The target was the polymerase beta domain region of a protein from the Microgenomates group.

Target sequence: MRAVDKEEIKKRITENKDKLREFGVTKIGVFGSYVRNEQKKDSDIDLLVNFEEGKKTYRNFYNLAAFAEEVLGAEVDLLTPQSVSPYILPHIEKDIDYVQITN

Starting minibinder sequence: SEEELLRELRERISSYLEELVKTEDKEETFRILEEMKNTIREKIREAGGNEKVREELIELFLKIIAKYMKKLERRKRQLVLFAAGDVLDEVEQ

The two are predicted to dock like this:
Amino acid sequence: MRAVDKEEIKKRITENKDKLREFGVTKIGVFGSYVRNEQKKDSDIDLLVNFEEGKKTYRNFYNLAAFAEEVLGAEVDLLTPQSVSPYILPHIEKDIDYVQITN
Amino acid sequence: SEEELLRELRERISSYLEELVKTEDKEETFRILEEMKNTIREKIREAGGNEKVREELIELFLKIIAKYMKKLERRKRQLVLFAAGDVLDEVEQ
Repeated sequence: MRAVDKEEIKKRITENKDKLREFGVTKIGVFGSYVRNEQKKDSDIDLLVNFEEGKKTYRNFYNLAAFAEEVLGAEVDLLTPQSVSPYILPHIEKDIDYVQITN
Repeated sequence: SEEELLRELRERISSYLEELVKTEDKEETFRILEEMKNTIREKIREAGGNEKVREELIELFLKIIAKYMKKLERRKRQLVLFAAGDVLDEVEQ
């Protein structure tokens, strides 16, 4: 079932921490329309993901994106901090809502 | 020469992106992305310490990627940005 808001997204992320750790995720943040409560029914879910050293791989990123879409019931825009423009990243981080996966 | 480095980068990156548009295989996608990263790494190394040429190579690399974004399906766009992020992170060091 589609996650309808930020709180449901965070709940499902939290419920799936063990699997996210398998992909090497250290934290994952909700941003974009969902963090601002401006999402429409067909809005993509924007996620910023940090990987632990040695786990930032194409396969982990690919599998994470697929898993996130399955769990959240919606299309996911998955980004890493490194893939975001230095002019855009600070704006994302001002409004981002993180779930810590590992310490 | 500077012009030759830029021309070679444009030709090779464009060729890889055209290949990426067409591929339907996950493992082939990963291979193409790594080849793209190695190509820009190679050209940056060939520029040596010439910072102006390095900046032009990086700018061109990103411009070519931007040109192809609307041709790529969603997951491939995300993977291309993931790969570009690796290159940009390496250059800042």

All structures and binding effects described here, however plausible, were computed rather than measured.

The first candidate changed binder phenylalanine 82 to aspartate and was predicted to destabilize the complex severely. From helix 4, the phenylalanine ring had nestled among target Lys56, Thr57, Tyr58, Phe61 and Thr80, whereas the aspartate variant could not be placed reliably on the target. A short, charged side chain was probably unable to fill this partly aromatic site. The starting design remained the template, meaning the best design so far, from which each new candidate was made and against which it was compared.

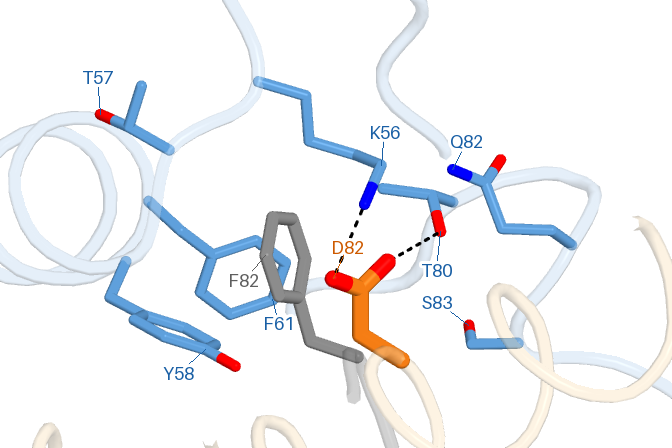
Binder phenylalanine 82 (gray) to aspartate (orange), with target residues in blue, including Lys56, Thr57, Tyr58, Phe61 and Thr80. These views use one predicted model apiece and draw its polar contacts as dashes; the text goes by what most predictions agree on, which may be fewer bonds.

Changing leucine 33 to phenylalanine in binder helix 2 was also predicted to be strongly destabilizing. Either side chain lay against target Tyr58, but the hydrogen bonds from binder Glu34 and Lys37 to that tyrosine disappeared, while binder Ala83 came into contact with it. The larger ring may have disturbed the fit around Tyr58. Leucine was retained.

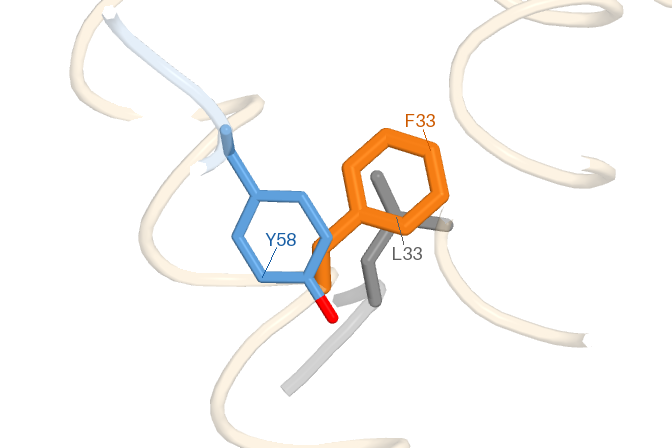
Binder leucine 33 to phenylalanine, beside target Tyr58.

The replacement of aspartate 89 to glutamate in binder helix 4 was predicted to stabilize the complex. Both residues rested against target Gln82, so the contacts did not explain the gain, although the extra methylene group may have allowed a more comfortable reach. This candidate became the template.

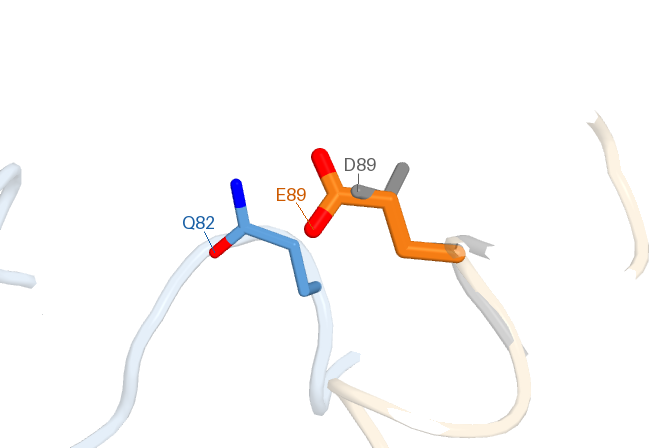
Binder aspartate 89 to glutamate, beside target Gln82.

The next candidate combined lysine 26 to valine with leucine 88 to arginine, and the modelled complex was stabilized. In binder helix 2, valine preserved the contact with target Tyr62 while removing a positive charge close to target Arg59. In helix 4, Arg88 formed a hydrogen bond to the backbone of target Gln82, where leucine had made no persistent contact. Reduced repulsion, the new bond or both could have been responsible. Both replacements were carried into the template.

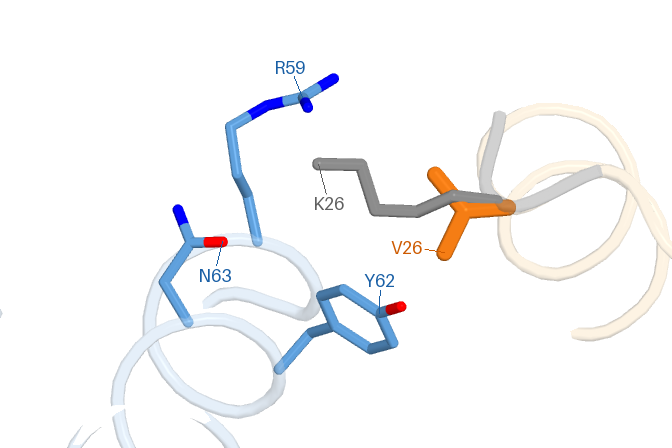
Binder lysine 26 to valine, with target Arg59, Tyr62 and Asn63.

Changing binder glycine 85 to serine was predicted to destabilize the complex greatly. This helix 4 glycine had only grazed target Gln82 and Ser83, whereas serine pressed against them. Elsewhere, target Tyr58 gained a contact with binder Ala83 and lost its hydrogen bond to binder Glu34, suggesting that even a small side chain here shifted how the binder sat. The template kept its glycine.

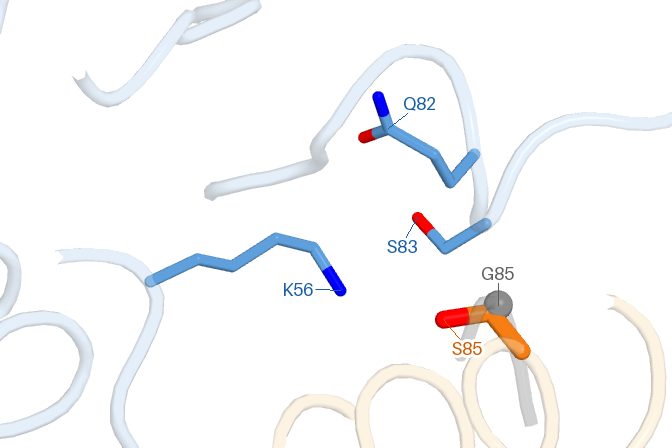
Binder glycine 85 to serine, with target Lys56, Gln82 and Ser83.

A candidate pairing leucine 81 to phenylalanine with arginine 88 to leucine, both in binder helix 4, gave a large predicted destabilization. Leu81 had lightly brushed target Leu79 and Ser83, and phenylalanine brushed only Ser83. The return to leucine at position 88 exchanged the hydrogen bond to the backbone of target Gln82 for a marginal contact. Losing that bond plausibly mattered, but its effect could not be separated from that of the new ring. Neither replacement was kept.

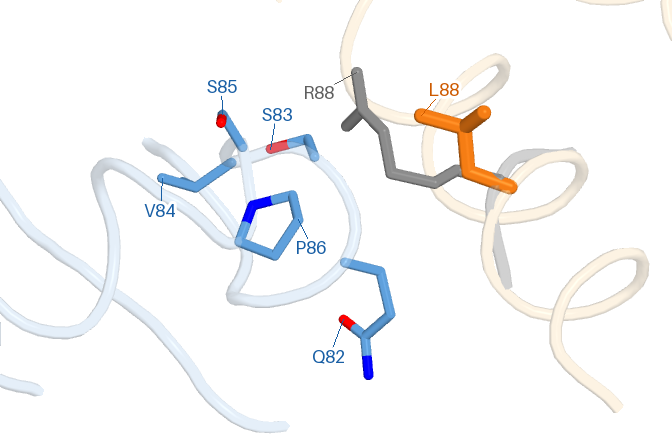
Binder arginine 88 to leucine, with the target segment from Gln82 to Pro86.

Predicted stability was essentially unchanged when binder leucine 81 was changed to lysine. Like leucine, lysine made only glancing contact with target Leu79 and Ser83. At this peripheral position, a flexible side chain could presumably keep its charge in solvent. The template stayed as it was.

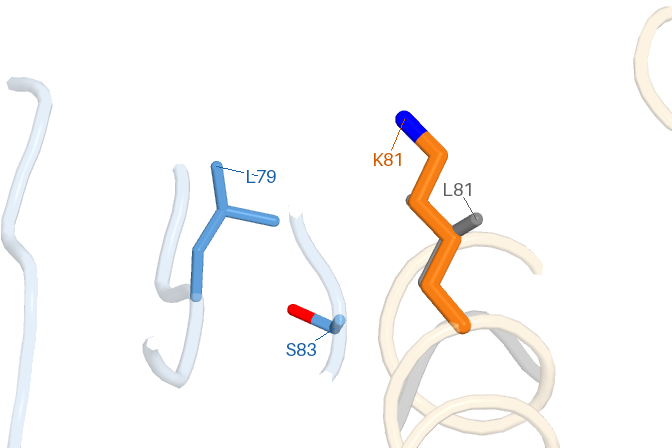
Binder leucine 81 to lysine, near target Leu79 and Ser83.

Reversing a charge in binder helix 4, arginine 74 to glutamate, had no appreciable predicted effect on the complex. Arginine had formed salt bridges with target Asp44, Glu75 and Asp77, whereas glutamate put a negative charge near Asp44 and Asp77, which would ordinarily be unfavorable. A new hydrogen bond from binder Arg75 to the backbone of target Val76, and a contact between binder Ala83 and target Tyr58, may have compensated. Exposed salt bridges also often contribute little net stability. Arg74 remained in the template.

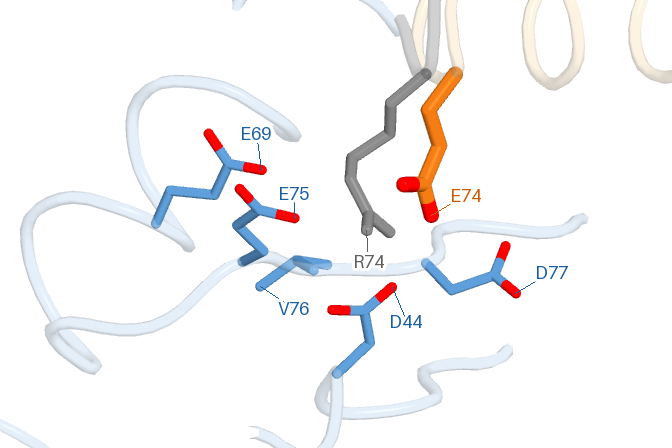
Binder arginine 74 to glutamate, with target Asp44, Glu69, Glu75, Val76 and Asp77.

With binder glycine 85 changed to alanine, the complex was predicted to be destabilized. The added methyl group lay against target Gln82 and Ser83, which glycine had scarcely reached, and binder Ala83 again met target Tyr58. Alanine usually favors a helix more than glycine does, so the loss, though smaller than with serine, pointed to a lack of room at the interface. The replacement was discarded.

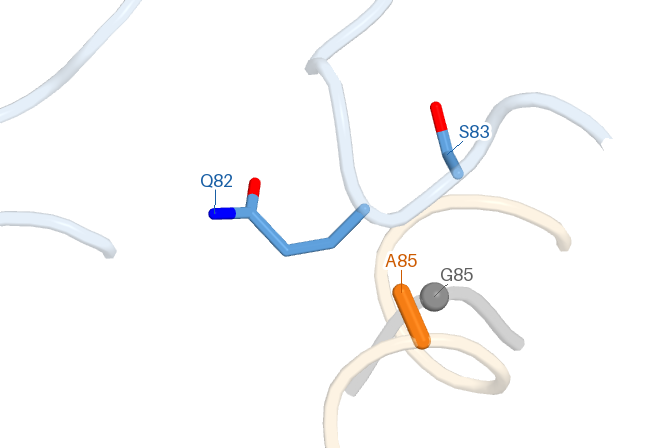
Binder glycine 85 to alanine, facing target Gln82 and Ser83.

Glutamate 18 to asparagine in binder helix 1, together with glutamate 56 to arginine in helix 3, left the modelled complex about as stable as before. Neither position engaged the target consistently, before or after replacement, which probably explained why the change in charge mattered so little. The template was not updated.

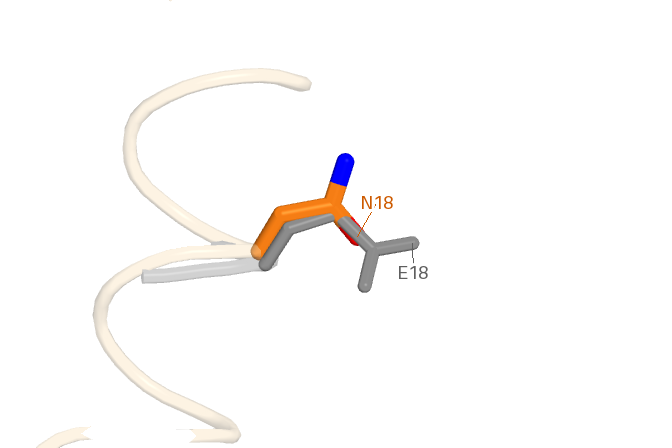
Binder glutamate 18 to asparagine, with no target residue near enough to be drawn.

Changing aspartate 86 to tryptophan in binder helix 4 was predicted to destabilize the complex. A salt bridge to target Lys56 gave way to packing against Lys56 and Tyr58. Binder Glu89 took up a salt bridge with that lysine and binder Ala83 reached the tyrosine, but binder Glu34 and Lys37 lost their hydrogen bonds to it. The added aromatic surface apparently did not make up for the disrupted polar contacts, and aspartate was kept.

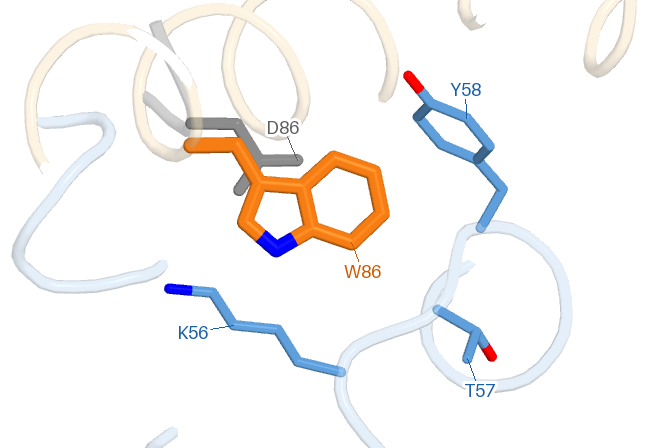
Binder aspartate 86 to tryptophan, with target Lys56, Thr57 and Tyr58.

The candidate carrying leucine 79 to valine in binder helix 4 likewise destabilized the modelled complex and was set aside. Valine still touched target Phe61, as leucine had, and binder Ala83 gained a contact with target Tyr58, so no lost contact accounted for the result. Being shorter and beta-branched, valine may have filled the space less well or suited the helix less.

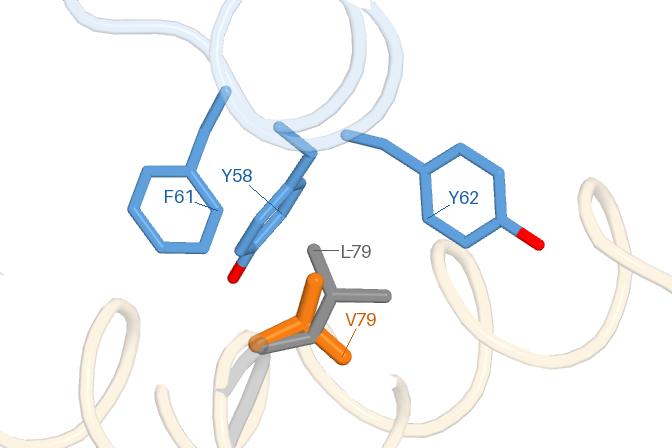
Binder leucine 79 to valine, with target Tyr58, Phe61 and Tyr62.

For binder glycine 85 to tyrosine, the prediction was a severely destabilized complex. The ring lay against target Gln82 and Ser83, where glycine had made minimal contact, and binder Arg88 lost its hydrogen bond to the Gln82 backbone. At target Tyr58, binder Lys37 traded its hydrogen bond for packing and binder Ala83 gained a contact. As with serine and alanine, the added bulk seemed to interfere with the close approach of helix 4. Glycine was again retained.

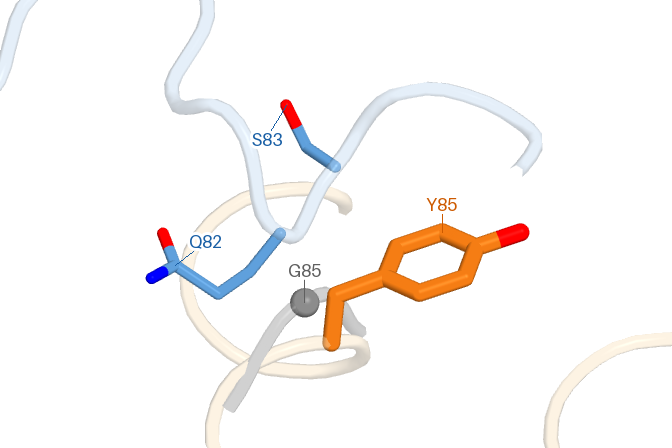
Binder glycine 85 to tyrosine, facing target Gln82 and Ser83.

Arginine 74 to lysine and arginine 77 to leucine, introduced together in binder helix 4, were predicted neither to stabilize nor to destabilize the complex appreciably. Lysine maintained the salt bridges with target Asp44, Glu75 and Asp77, though not the packing of arginine against Glu75. Binder position 77 had no lasting target contact with either side chain. The result agreed with the tolerance already seen at position 74, and neither replacement was adopted.

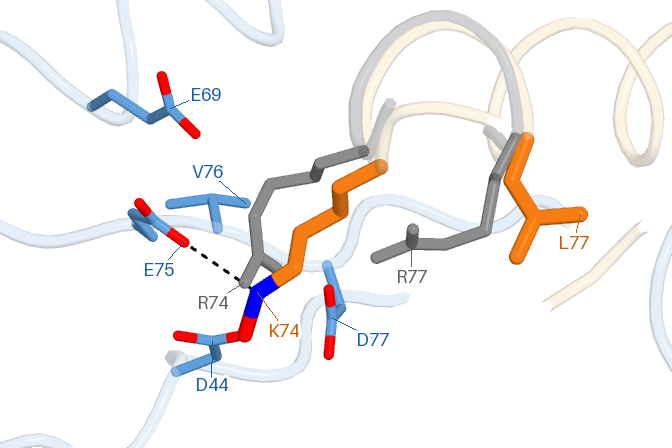
Binder arginine 74 to lysine and arginine 77 to leucine, with target residues including Asp44, Glu75 and Asp77.

Combining leucine 81 to glutamine with glutamate 89 to asparagine in the binder was predicted to destabilize the complex. Position 81 still skimmed target Leu79 and Ser83, and position 89 still rested on target Gln82, but binder Gln78 lost its hydrogen bond to target Asp77. The earlier tolerance of lysine at position 81 made the shorter, neutral Asn89 a plausible cause, although neither replacement was tested alone. The template was unchanged.

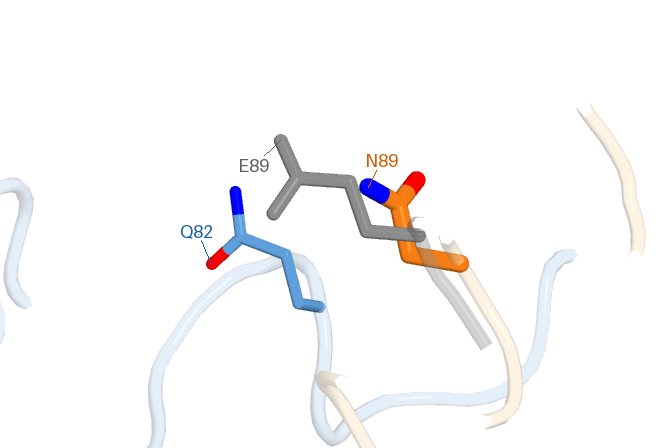
Binder glutamate 89 to asparagine, beside target Gln82.

In binder helix 2, phenylalanine 30 to threonine produced a large predicted destabilization. The ring had spanned target Tyr58, Arg59 and Tyr62, whereas threonine reached only Tyr58. New packing of binder Glu34 and Ala83 against that tyrosine evidently could not substitute for the broad aromatic surface. The candidate was dropped.

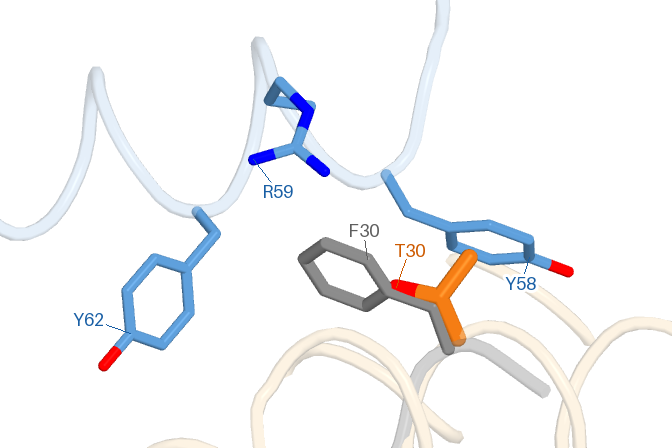
Binder phenylalanine 30 to threonine, with target Tyr58, Arg59 and Tyr62.

At the same position, phenylalanine 30 to lysine was also predicted to destabilize the complex greatly. Packing again narrowed to target Tyr58, which binder Glu34 and Ala83 now lay against too, and lysine brought a positive charge close to target Arg59. Repulsion may have added to the penalty, but the result with neutral threonine suggested that losing the ring was enough. Phe30 stayed in the template.

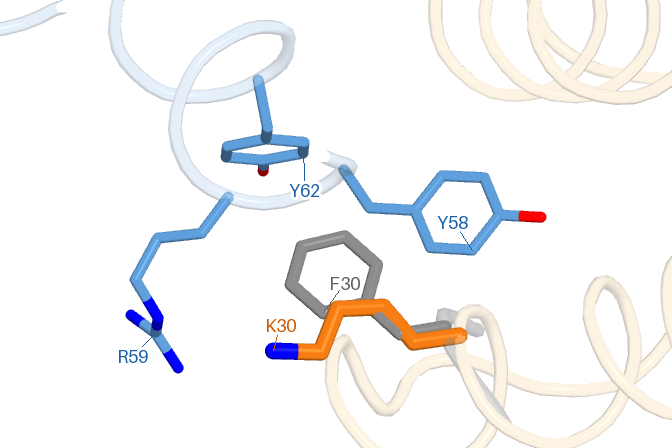
Binder phenylalanine 30 to lysine, with target Tyr58, Arg59 and Tyr62.

When binder glutamate 34 was changed to proline, the computed complex was strongly destabilized. The hydrogen bond to target Tyr58 was replaced by simple packing. Binder Leu79 and Ala83 also met that tyrosine, and binder Glu89 formed a salt bridge with target Lys56. Proline lacks the backbone amide hydrogen that sustains a helix, so distortion of helix 2 may have compounded the loss of the side-chain bond. Glutamate was retained.

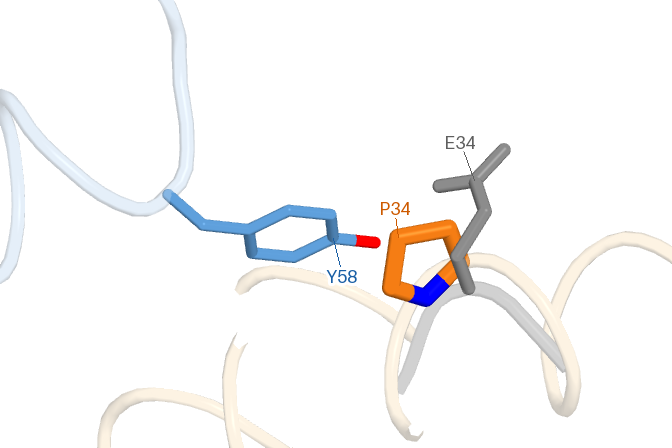
Binder glutamate 34 to proline, beside target Tyr58.

The replacement of binder leucine 33 to tryptophan was predicted to destabilize the complex severely. Tryptophan kept the packing against target Tyr58 and even added a hydrogen bond to it. However, binder Leu79 switched from target Phe61 to Tyr58, and hydrogen bonds were lost between binder Gln78 and target Asp77 and between binder Arg88 and the backbone of target Gln82. As with phenylalanine, a large ring here appeared to upset the surrounding fit, and it was not carried forward.

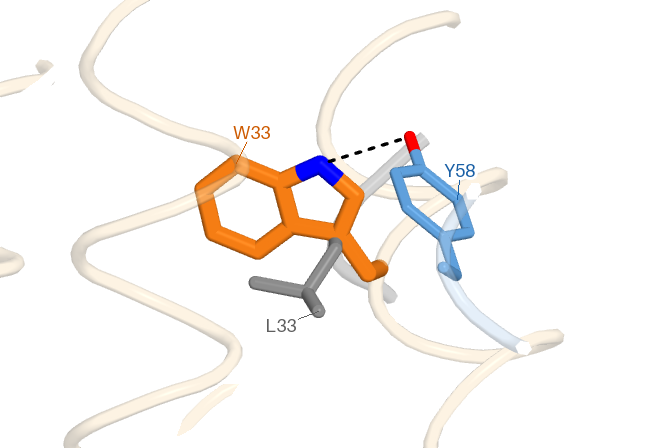
Binder leucine 33 to tryptophan, beside target Tyr58.

The best design overall carried lysine 26 to valine, leucine 88 to arginine and aspartate 89 to glutamate. It was predicted to form a far more stable complex than the starting design, and its interface was modelled with confidence.

Final minibinder sequence: SEEELLRELRERISSYLEELVKTEDVEETFRILEEMKNTIREKIREAGGNEKVREELIELFLKIIAKYMKKLERRKRQLVLFAAGDVREEVEQ

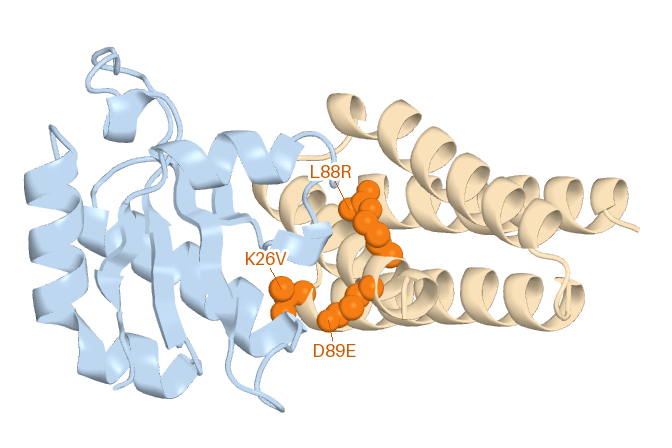
The whole final complex, with the target in pale blue, the binder in pale orange and the side chains that differ from the start as orange spheres.

Taken together, the predictions favored a binder whose helices 2 and 4 fitted closely around target Tyr58, Phe61 and Tyr62. On the binder, this meant aromatic rings at positions 30 and 82, and leucines at 33 and 79, where larger rings and a shorter valine, respectively, were disfavored. Around this core, the favored design kept hydrogen bonds from binder Glu34 and Lys37 to target Tyr58, and a salt bridge from binder Asp86 to target Lys56. Binder Glu27, Arg75 and Gln78 made polar contacts with target Arg59, Glu69 and Asp77, respectively, but were never varied.

At the rim, the predictions preferred glutamate to aspartate at binder position 89 and favored, as a pair, an uncharged valine at 26 and a hydrogen-bonding arginine at 88. Position 74 tolerated either charge, and position 81 accepted lysine. The predictions argued against proline at 34, tryptophan at 86 and every tested substitute for glycine at 85, all of which added packing against the target yet destabilized the modelled complex.